An antibody Fv against a PPPDE domain-containing protein from Aspergillaceae

The surface that this antibody covered was a patchwork of loops, strands and short stretches of helix, with aromatic side chains lying among charged and polar ones. It belonged to a PPPDE domain-containing protein from Aspergillaceae. Every structure and binding effect described here came from computation, and none was tested by experiment.

Target sequence: MSIKVSILVFKGDPLDYTKYRHTALFFEFPNGSTCTMHVEGAAGFFEFKTIDNYNPERSRSLTNKLIVAVLQDHISEEAIRGVVSRTPVKNTRQDMDWNCQNWVGDALARMVNSGHLNAAQKASAIDRMTDACLDAVDE

Starting Fv: VH: QVQLVQSGSEVKKPGASVTVSCKASGYNFTSGFMHWVRQAPGQGLEWIGWILTHNGKTNYGQKFEDRVSMTRETSISTAYMELRSLRSDDTAVYYCLTIFPGGFGSLGYWGQGTLVTVSS VL: DIQMTQSPSTLSASVGDRVTITCRASQTVDDFLAWYQQKPGKAPNILIYKDGNLANGVPARFSGGGSGTEFTLTISGLQPDDFATYYCQQSGNGRLTFGQGTKVEIK

Co-folded model of the target and the binder:
Amino acid sequence: MSIKVSILVFKGDPLDYTKYRHTALFFEFPNGSTCTMHVEGAAGFFEFKTIDNYNPERSRSLTNKLIVAVLQDHISEEAIRGVVSRTPVKNTRQDMDWNCQNWVGDALARMVNSGHLNAAQKASAIDRMTDACLDAVDE
Amino acid sequence: QVQLVQSGSEVKKPGASVTVSCKASGYNFTSGFMHWVRQAPGQGLEWIGWILTHNGKTNYGQKFEDRVSMTRETSISTAYMELRSLRSDDTAVYYCLTIFPGGFGSLGYWGQGTLVTVSS
Amino acid sequence: DIQMTQSPSTLSASVGDRVTITCRASQTVDDFLAWYQQKPGKAPNILIYKDGNLANGVPARFSGGGSGTEFTLTISGLQPDDFATYYCQQSGNGRLTFGQGTKVEIK
Repeated sequence: MSIKVSILVFKGDPLDYTKYRHTALFFEFPNGSTCTMHVEGAAGFFEFKTIDNYNPERSRSLTNKLIVAVLQDHISEEAIRGVVSRTPVKNTRQDMDWNCQNWVGDALARMVNSGHLNAAQKASAIDRMTDACLDAVDE
Repeated sequence: QVQLVQSGSEVKKPGASVTVSCKASGYNFTSGFMHWVRQAPGQGLEWIGWILTHNGKTNYGQKFEDRVSMTRETSISTAYMELRSLRSDDTAVYYCLTIFPGGFGSLGYWGQGTLVTVSS
Repeated sequence: DIQMTQSPSTLSASVGDRVTITCRASQTVDDFLAWYQQKPGKAPNILIYKDGNLANGVPARFSGGGSGTEFTLTISGLQPDDFATYYCQQSGNGRLTFGQGTKVEIK
């Protein structure tokens, strides 16, 4: 029984610009529970958050749920939470263009380095996430 | 921590103009929108418009379109709202408000408010 | 602009009551709806933002519901600190609109 990892992409608010589209990691655990992990805020004060048992299918602003991978059976919920939750949140003056989309990329890179994903799975996921964000309609 | 500090209260005569300033600190000023909202005594909240602080793009409420100008000075992290051709029903507390785009709608931070009184 | 209509305009309740405030939009908004609490002489504070999310530090007795054109704020087990005016706010068309407010008063 395996953990499923997806990227959630949401319309931007108040304008649907590429940069304002929100992204999050969505984990579906074998016991039926879920965990959504992301950063929220703005440049200089992003904050890591988790949402247990969030149902993205109820959101009217959700544009995509992009499957990243089904993980190997030995990978535990605890291992995932430990790796993803320690993904750096970049709030320095040099990080002015860094946002939630970059955090998802950084978190996926950490999962690759921990053996949870391979580099091809990460690259495919980031490409699809980028394409989904470029679909923003108000630019 | 995010702070929005507004300029002091103003007393104006009908037909004059007022400019309210809003100095931001504790975040990247160019990362989102600065909104302006007013509240007349005993009344509800009324949106005036927003400015996108990155590029200066504006969007004004239909009621204000002919009388309002919003600008910003990024070097001092300050937004400005000018309301022209004042009349007595423009008497209100004027707030700046930053609502960060992204995520699940980051926290809304409000300035302390600026009372503008328009009286003959 | 999208019109937001709150009901009721005033609500009298006792500590411990469950209260519900309704906000109706003149056209569909996505889940870009927020709820604010305002106490006299102070700027509003956000309670609920996009998709019913509780803002940091807001007690779990507050909840947001609804979608499309009809939205609710529910306070389960009203406390003395909750007597205030509440506003909904939408941004689904790139422009903000507030409801006219609901004053929650002690019975």

I will mark binder residues HC for the heavy chain or LC for the light chain, numbered sequentially along each. Residues without a prefix are the target's. At the start, the HC loops lay across P14, L15, Y20 and the stretch from G41 to F45, with HC F104 against F10, H22, H38, I51 and Y54. The LC supplied mostly polar contacts. Each mutant was built on the best design up to that point, which I will call the working design.

The mutation LC K50L, in CDR-L2, matched the starting design in predicted binding. The lysine had hydrogen-bonded to S61, whereas leucine found no lasting partner, and the backbone bond from HC G103 to H22 also disappeared. Those bonds seemed dispensable here, but nothing was gained, so the lysine stayed.

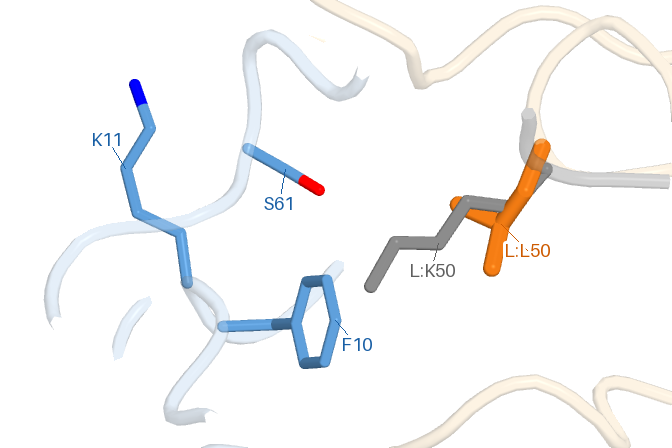
LC K50L near F10, K11 and S61, with the old side chain gray, the new one orange and target residues blue. Here and below, any dashes link polar atoms that lie close in one sampled model; a bond that most other predictions lack is treated as absent in the text.

With HC G103K, in CDR-H3, the target was predicted to associate more readily than with the working design. Glycine had offered only its backbone bond to H22. Lysine lay against F10 and hydrogen-bonded to S59 and S61, while the neighboring HC G102 gained a backbone bond with D13. Lysine probably suited the spot because its hydrocarbon stem can cover a ring while its amine reaches hydroxyls. The mutation was carried forward.

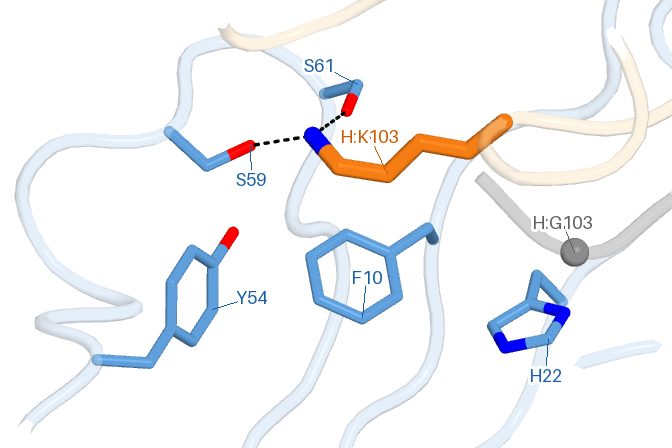
HC G103K with F10, H22, Y54, S59 and S61, the old binder overlaid on the new pose.

Modeling HC L52V together with LC D31L suggested much poorer binding. In CDR-H2, valine settled against Y17, which leucine had only grazed. In CDR-L1, replacing aspartate removed hydrogen bonds to S59 and S61, and the HC G102 bond to D13 and a salt bridge from LC K50 to D13 went too. A greasy side chain beside two serines was a plausible culprit, though neither mutation was tried alone. Both were dropped.

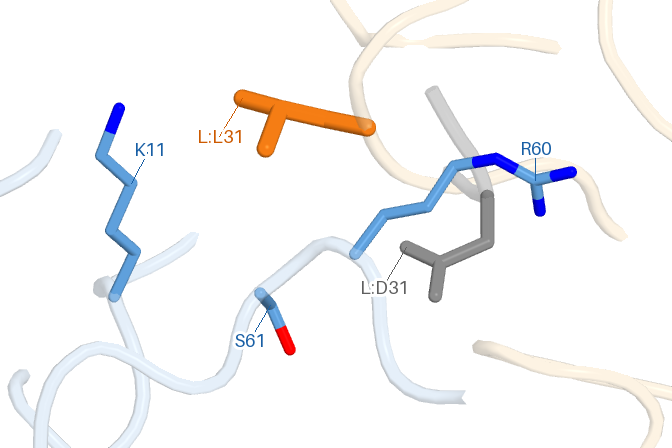
LC D31L with K11, R60 and S61, the old binder overlaid on the new pose.

Predicted binding by the HC H54Y and HC I99S mutant surpassed that of the working design. In CDR-H2, histidine had hardly reached K19, but the larger tyrosine rested against it, as aromatic rings often do along a lysine's stem. Nearby, HC L52 gained contact with Y17 and HC K57 with L15. HC position 99 had no regular target contact before or after, although an indirect effect on CDR-H3 remained possible. The pair entered the working design together.

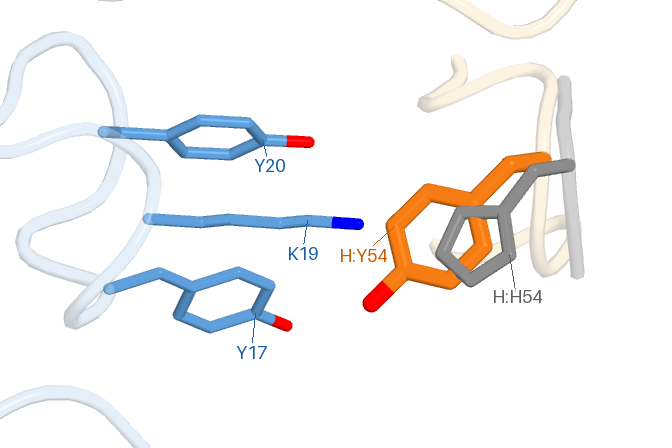
HC H54Y beside Y17, K19 and Y20.

The combination of HC L52N and HC S106H stood about level with the working design in the predictions. Asparagine exchanged leucine's packing on Y17 and Y20 for a hydrogen bond to Y20, while HC position 106, in CDR-H3, stayed clear of the target. HC Y54 lost K19 and HC F104 lost F10, so the new bond may simply have offset lost packing. Neither mutation was kept.

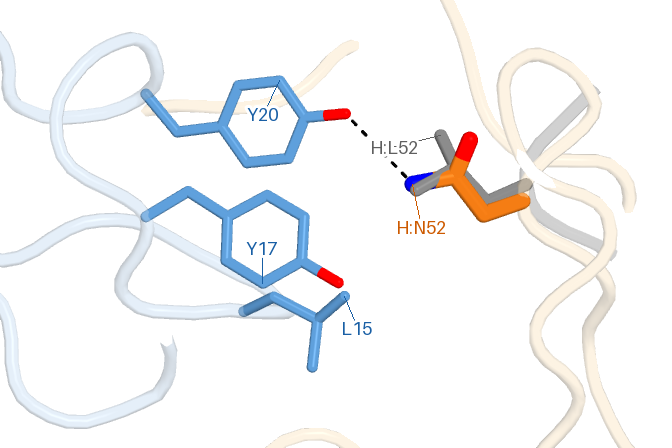
HC L52N near L15, Y17 and Y20.

The mutant carrying HC Y54M and HC G102A was expected to engage the target far less readily. Methionine still lay against K19, but alanine touched G41 in place of glycine's backbone bond with D13, and HC L52 lost Y17. Glycine can adopt backbone angles that alanine disfavors, which may have mattered in this loop, although losing the aromatic ring could also have contributed. The working design stood.

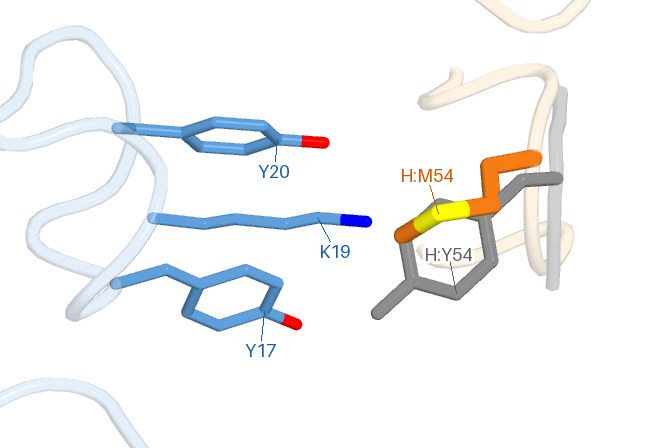
HC Y54M beside Y17, K19 and Y20.

Calculations on HC F33I with LC F32Y predicted better binding. In CDR-H1, isoleucine kept phenylalanine's contact with P14. In CDR-L1, tyrosine gave up phenylalanine's contact with S61 and made no persistent new one. LC T28 switched from packing on R60 to a backbone hydrogen bond with it, and HC L52 lost Y17. These small shifts did not clearly explain the gain or assign it to either mutation. Both were carried forward.

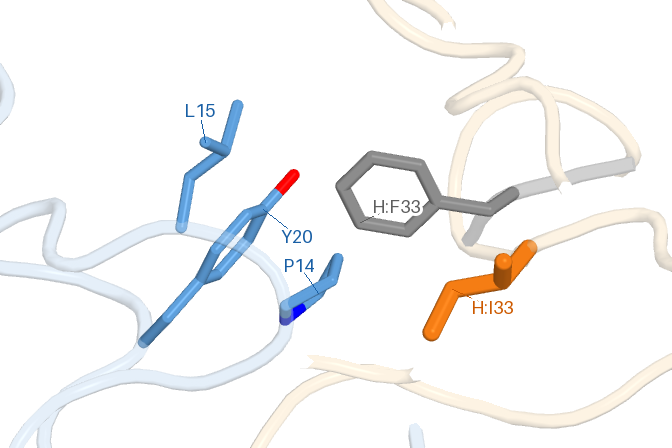
HC F33I near P14, L15 and Y20.

Modeled binding by the HC P101D mutant trailed far behind that of the working design. This CDR-H3 proline had nestled against P14 and Y20, and with aspartate the complex could not be placed reliably. I would infer that a charge fitted poorly between those rings, or that the loop needed proline's rigidity. Proline was retained.

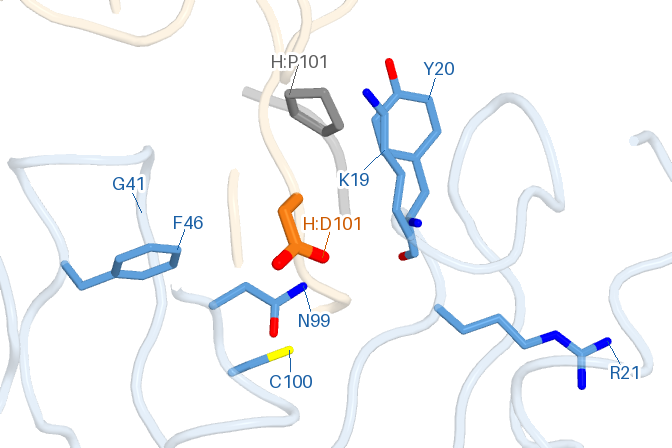
HC P101D shown with K19, Y20, R21, G41, F46, N99 and C100.

The pairing of HC I33Y and HC P101S fell well short of the working design in predicted binding. Both original side chains had touched P14, and the mutant gave no dependable binding geometry. Adding hydroxyls at both positions, and freeing the backbone from proline, may have disrupted a shared nonpolar patch. The pair was discarded.

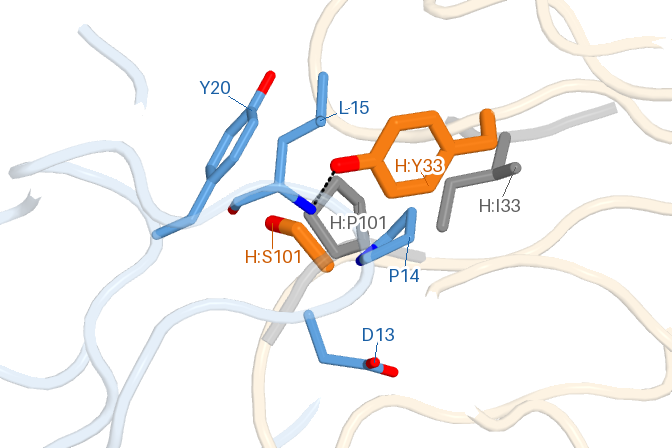
HC P101S and HC I33Y with D13, P14, L15 and Y20.

The target was predicted to accept HC K57L with HC S106Y much less readily. The CDR-H2 lysine had lain against L15, while the serine only brushed G41. The mutant's placement was uncertain, so no new contacts could be read. Tyrosine might have crowded the surface near G41, or branched leucine might have fitted less well than flexible lysine. Neither was adopted.

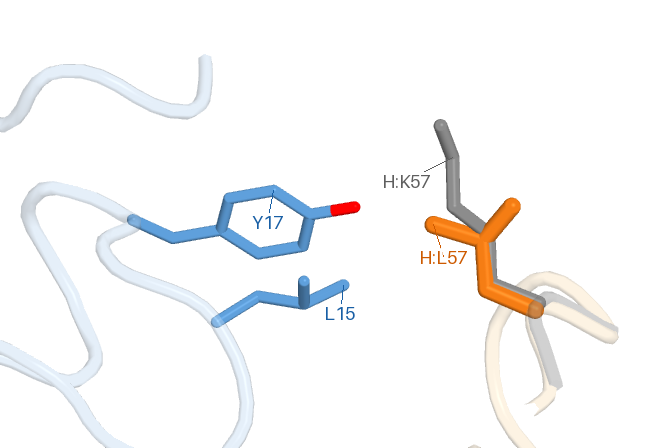
HC K57L near L15 and Y17, the mutant overlaid on the earlier design's pose.

For HC F100L, in CDR-H3, the models predicted far weaker binding. Phenylalanine had covered A42, and with leucine no convincing complex emerged. Since both are hydrophobic, the ring's size and flat shape probably mattered, either against this small target residue or in supporting the loop. Phenylalanine stayed.

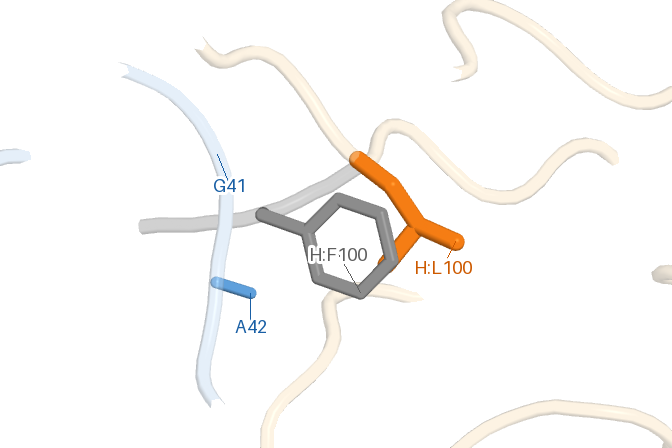
HC F100L near G41 and A42, the mutant overlaid on the earlier design's pose.

Computed binding by the HC P101L mutant lagged far behind that of the working design. Leucine still touched Y20 but no longer P14. HC L52 shifted from Y20 to Y17, HC Y54 left K19, and LC T28 lost its bond to R60. New LC hydrogen bonds to E40 and Y54 apparently did not compensate. Even a nonpolar replacement failed to stand in for proline, suggesting that its compact ring and backbone constraint counted. Leucine was not kept.

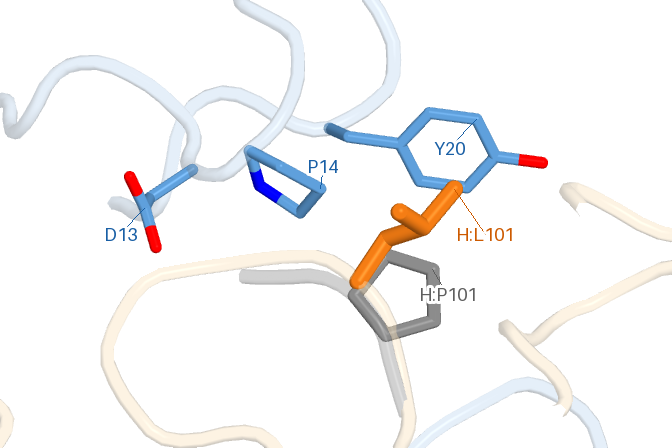
HC P101L with D13, P14 and Y20.

The mutation HC G26A, in CDR-H1, came out roughly even with the working design in predicted binding. Both glycine and alanine merely skimmed F45, and a backbone bond from LC G94 to D13 was lost elsewhere. A methyl group at this edge seemed to matter little, and the working design was unchanged.

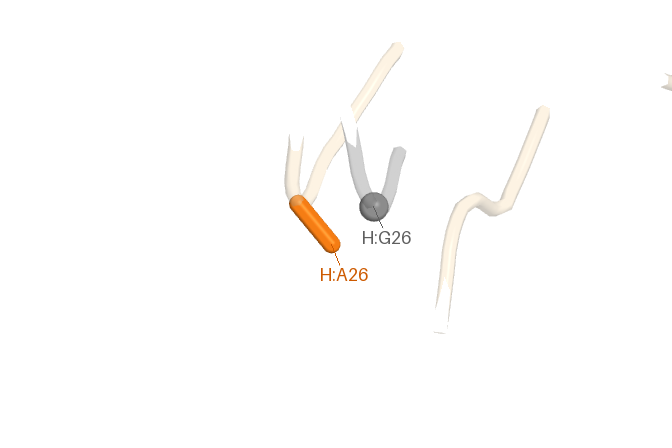
HC G26A, with no target residue close enough to be drawn.

With LC D30K, in CDR-L1, the modeled association was less favorable. Aspartate had lain against S59 and R60 and hydrogen-bonded to the R60 backbone. Lysine kept only the packing on R60, and the LC T28 bond to R60 vanished, as did HC contacts with P14 and Y17. Reversing the charge probably hurt by removing a hydrogen-bond acceptor and placing a positive group beside arginine. Aspartate was retained.

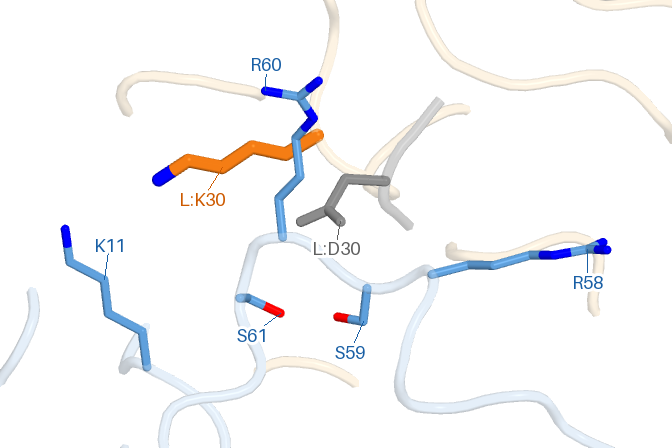
LC D30K with K11, R58, S59, R60 and S61.

Modeling HC P101K with LC Y32V indicated much poorer binding. The proline that had touched P14 and Y20 became long and charged, while the tyrosine had held no stable target contact. No trustworthy arrangement of the complex resulted. Losing proline again was the likeliest cause, though the valine's share could not be separated. Both mutations were set aside.

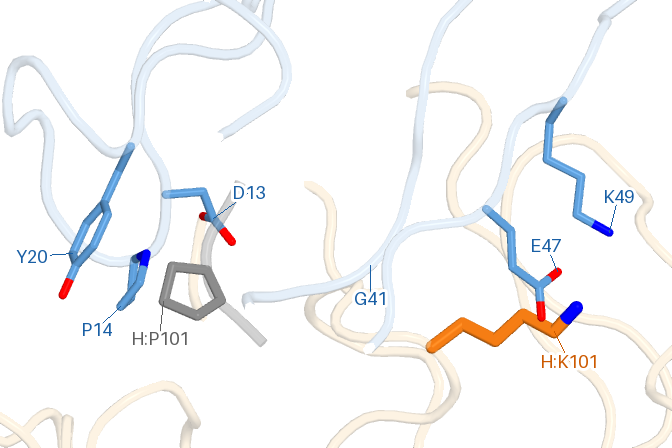
HC P101K with D13, P14, Y20, G41, E47 and K49, the mutant overlaid on the earlier design's pose.

The best design overall therefore carried HC F33I, HC H54Y, HC I99S, HC G103K and LC F32Y. It was predicted to bind far better than the starting Fv, with a confidently modeled interface.

Final Fv: VH: QVQLVQSGSEVKKPGASVTVSCKASGYNFTSGIMHWVRQAPGQGLEWIGWILTYNGKTNYGQKFEDRVSMTRETSISTAYMELRSLRSDDTAVYYCLTSFPGKFGSLGYWGQGTLVTVSS VL: DIQMTQSPSTLSASVGDRVTITCRASQTVDDYLAWYQQKPGKAPNILIYKDGNLANGVPARFSGGGSGTEFTLTISGLQPDDFATYYCQQSGNGRLTFGQGTKVEIK

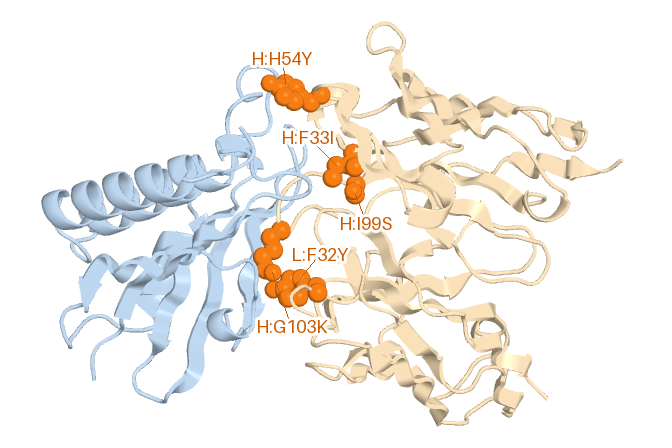
The whole final complex, with the target pale blue, the binder pale orange and side chains that differ from the start as orange spheres.

So what did this target want? The predictions favored an interface centered on CDR-H3: an aromatic ring at HC 100 over A42, proline at HC 101 against P14 and Y20, and lysine at HC 103 spanning F10, S59 and S61. HC G102 bonded to the D13 backbone, and HC F104, never varied, lay among F10, H22, H38, E40 and I51. Around that core, they favored an acidic LC 30 beside R60 and, on evidence from paired mutations only, tyrosine at HC 54 against K19 and isoleucine at HC 33 against P14.

They argued against replacing HC P101, shrinking HC F100 to leucine, or putting a positive charge at LC 30. More tentatively, they discouraged adding a side chain at HC 102, a hydrophobic residue at LC 31, or leucine at HC 57 together with tyrosine at HC 106.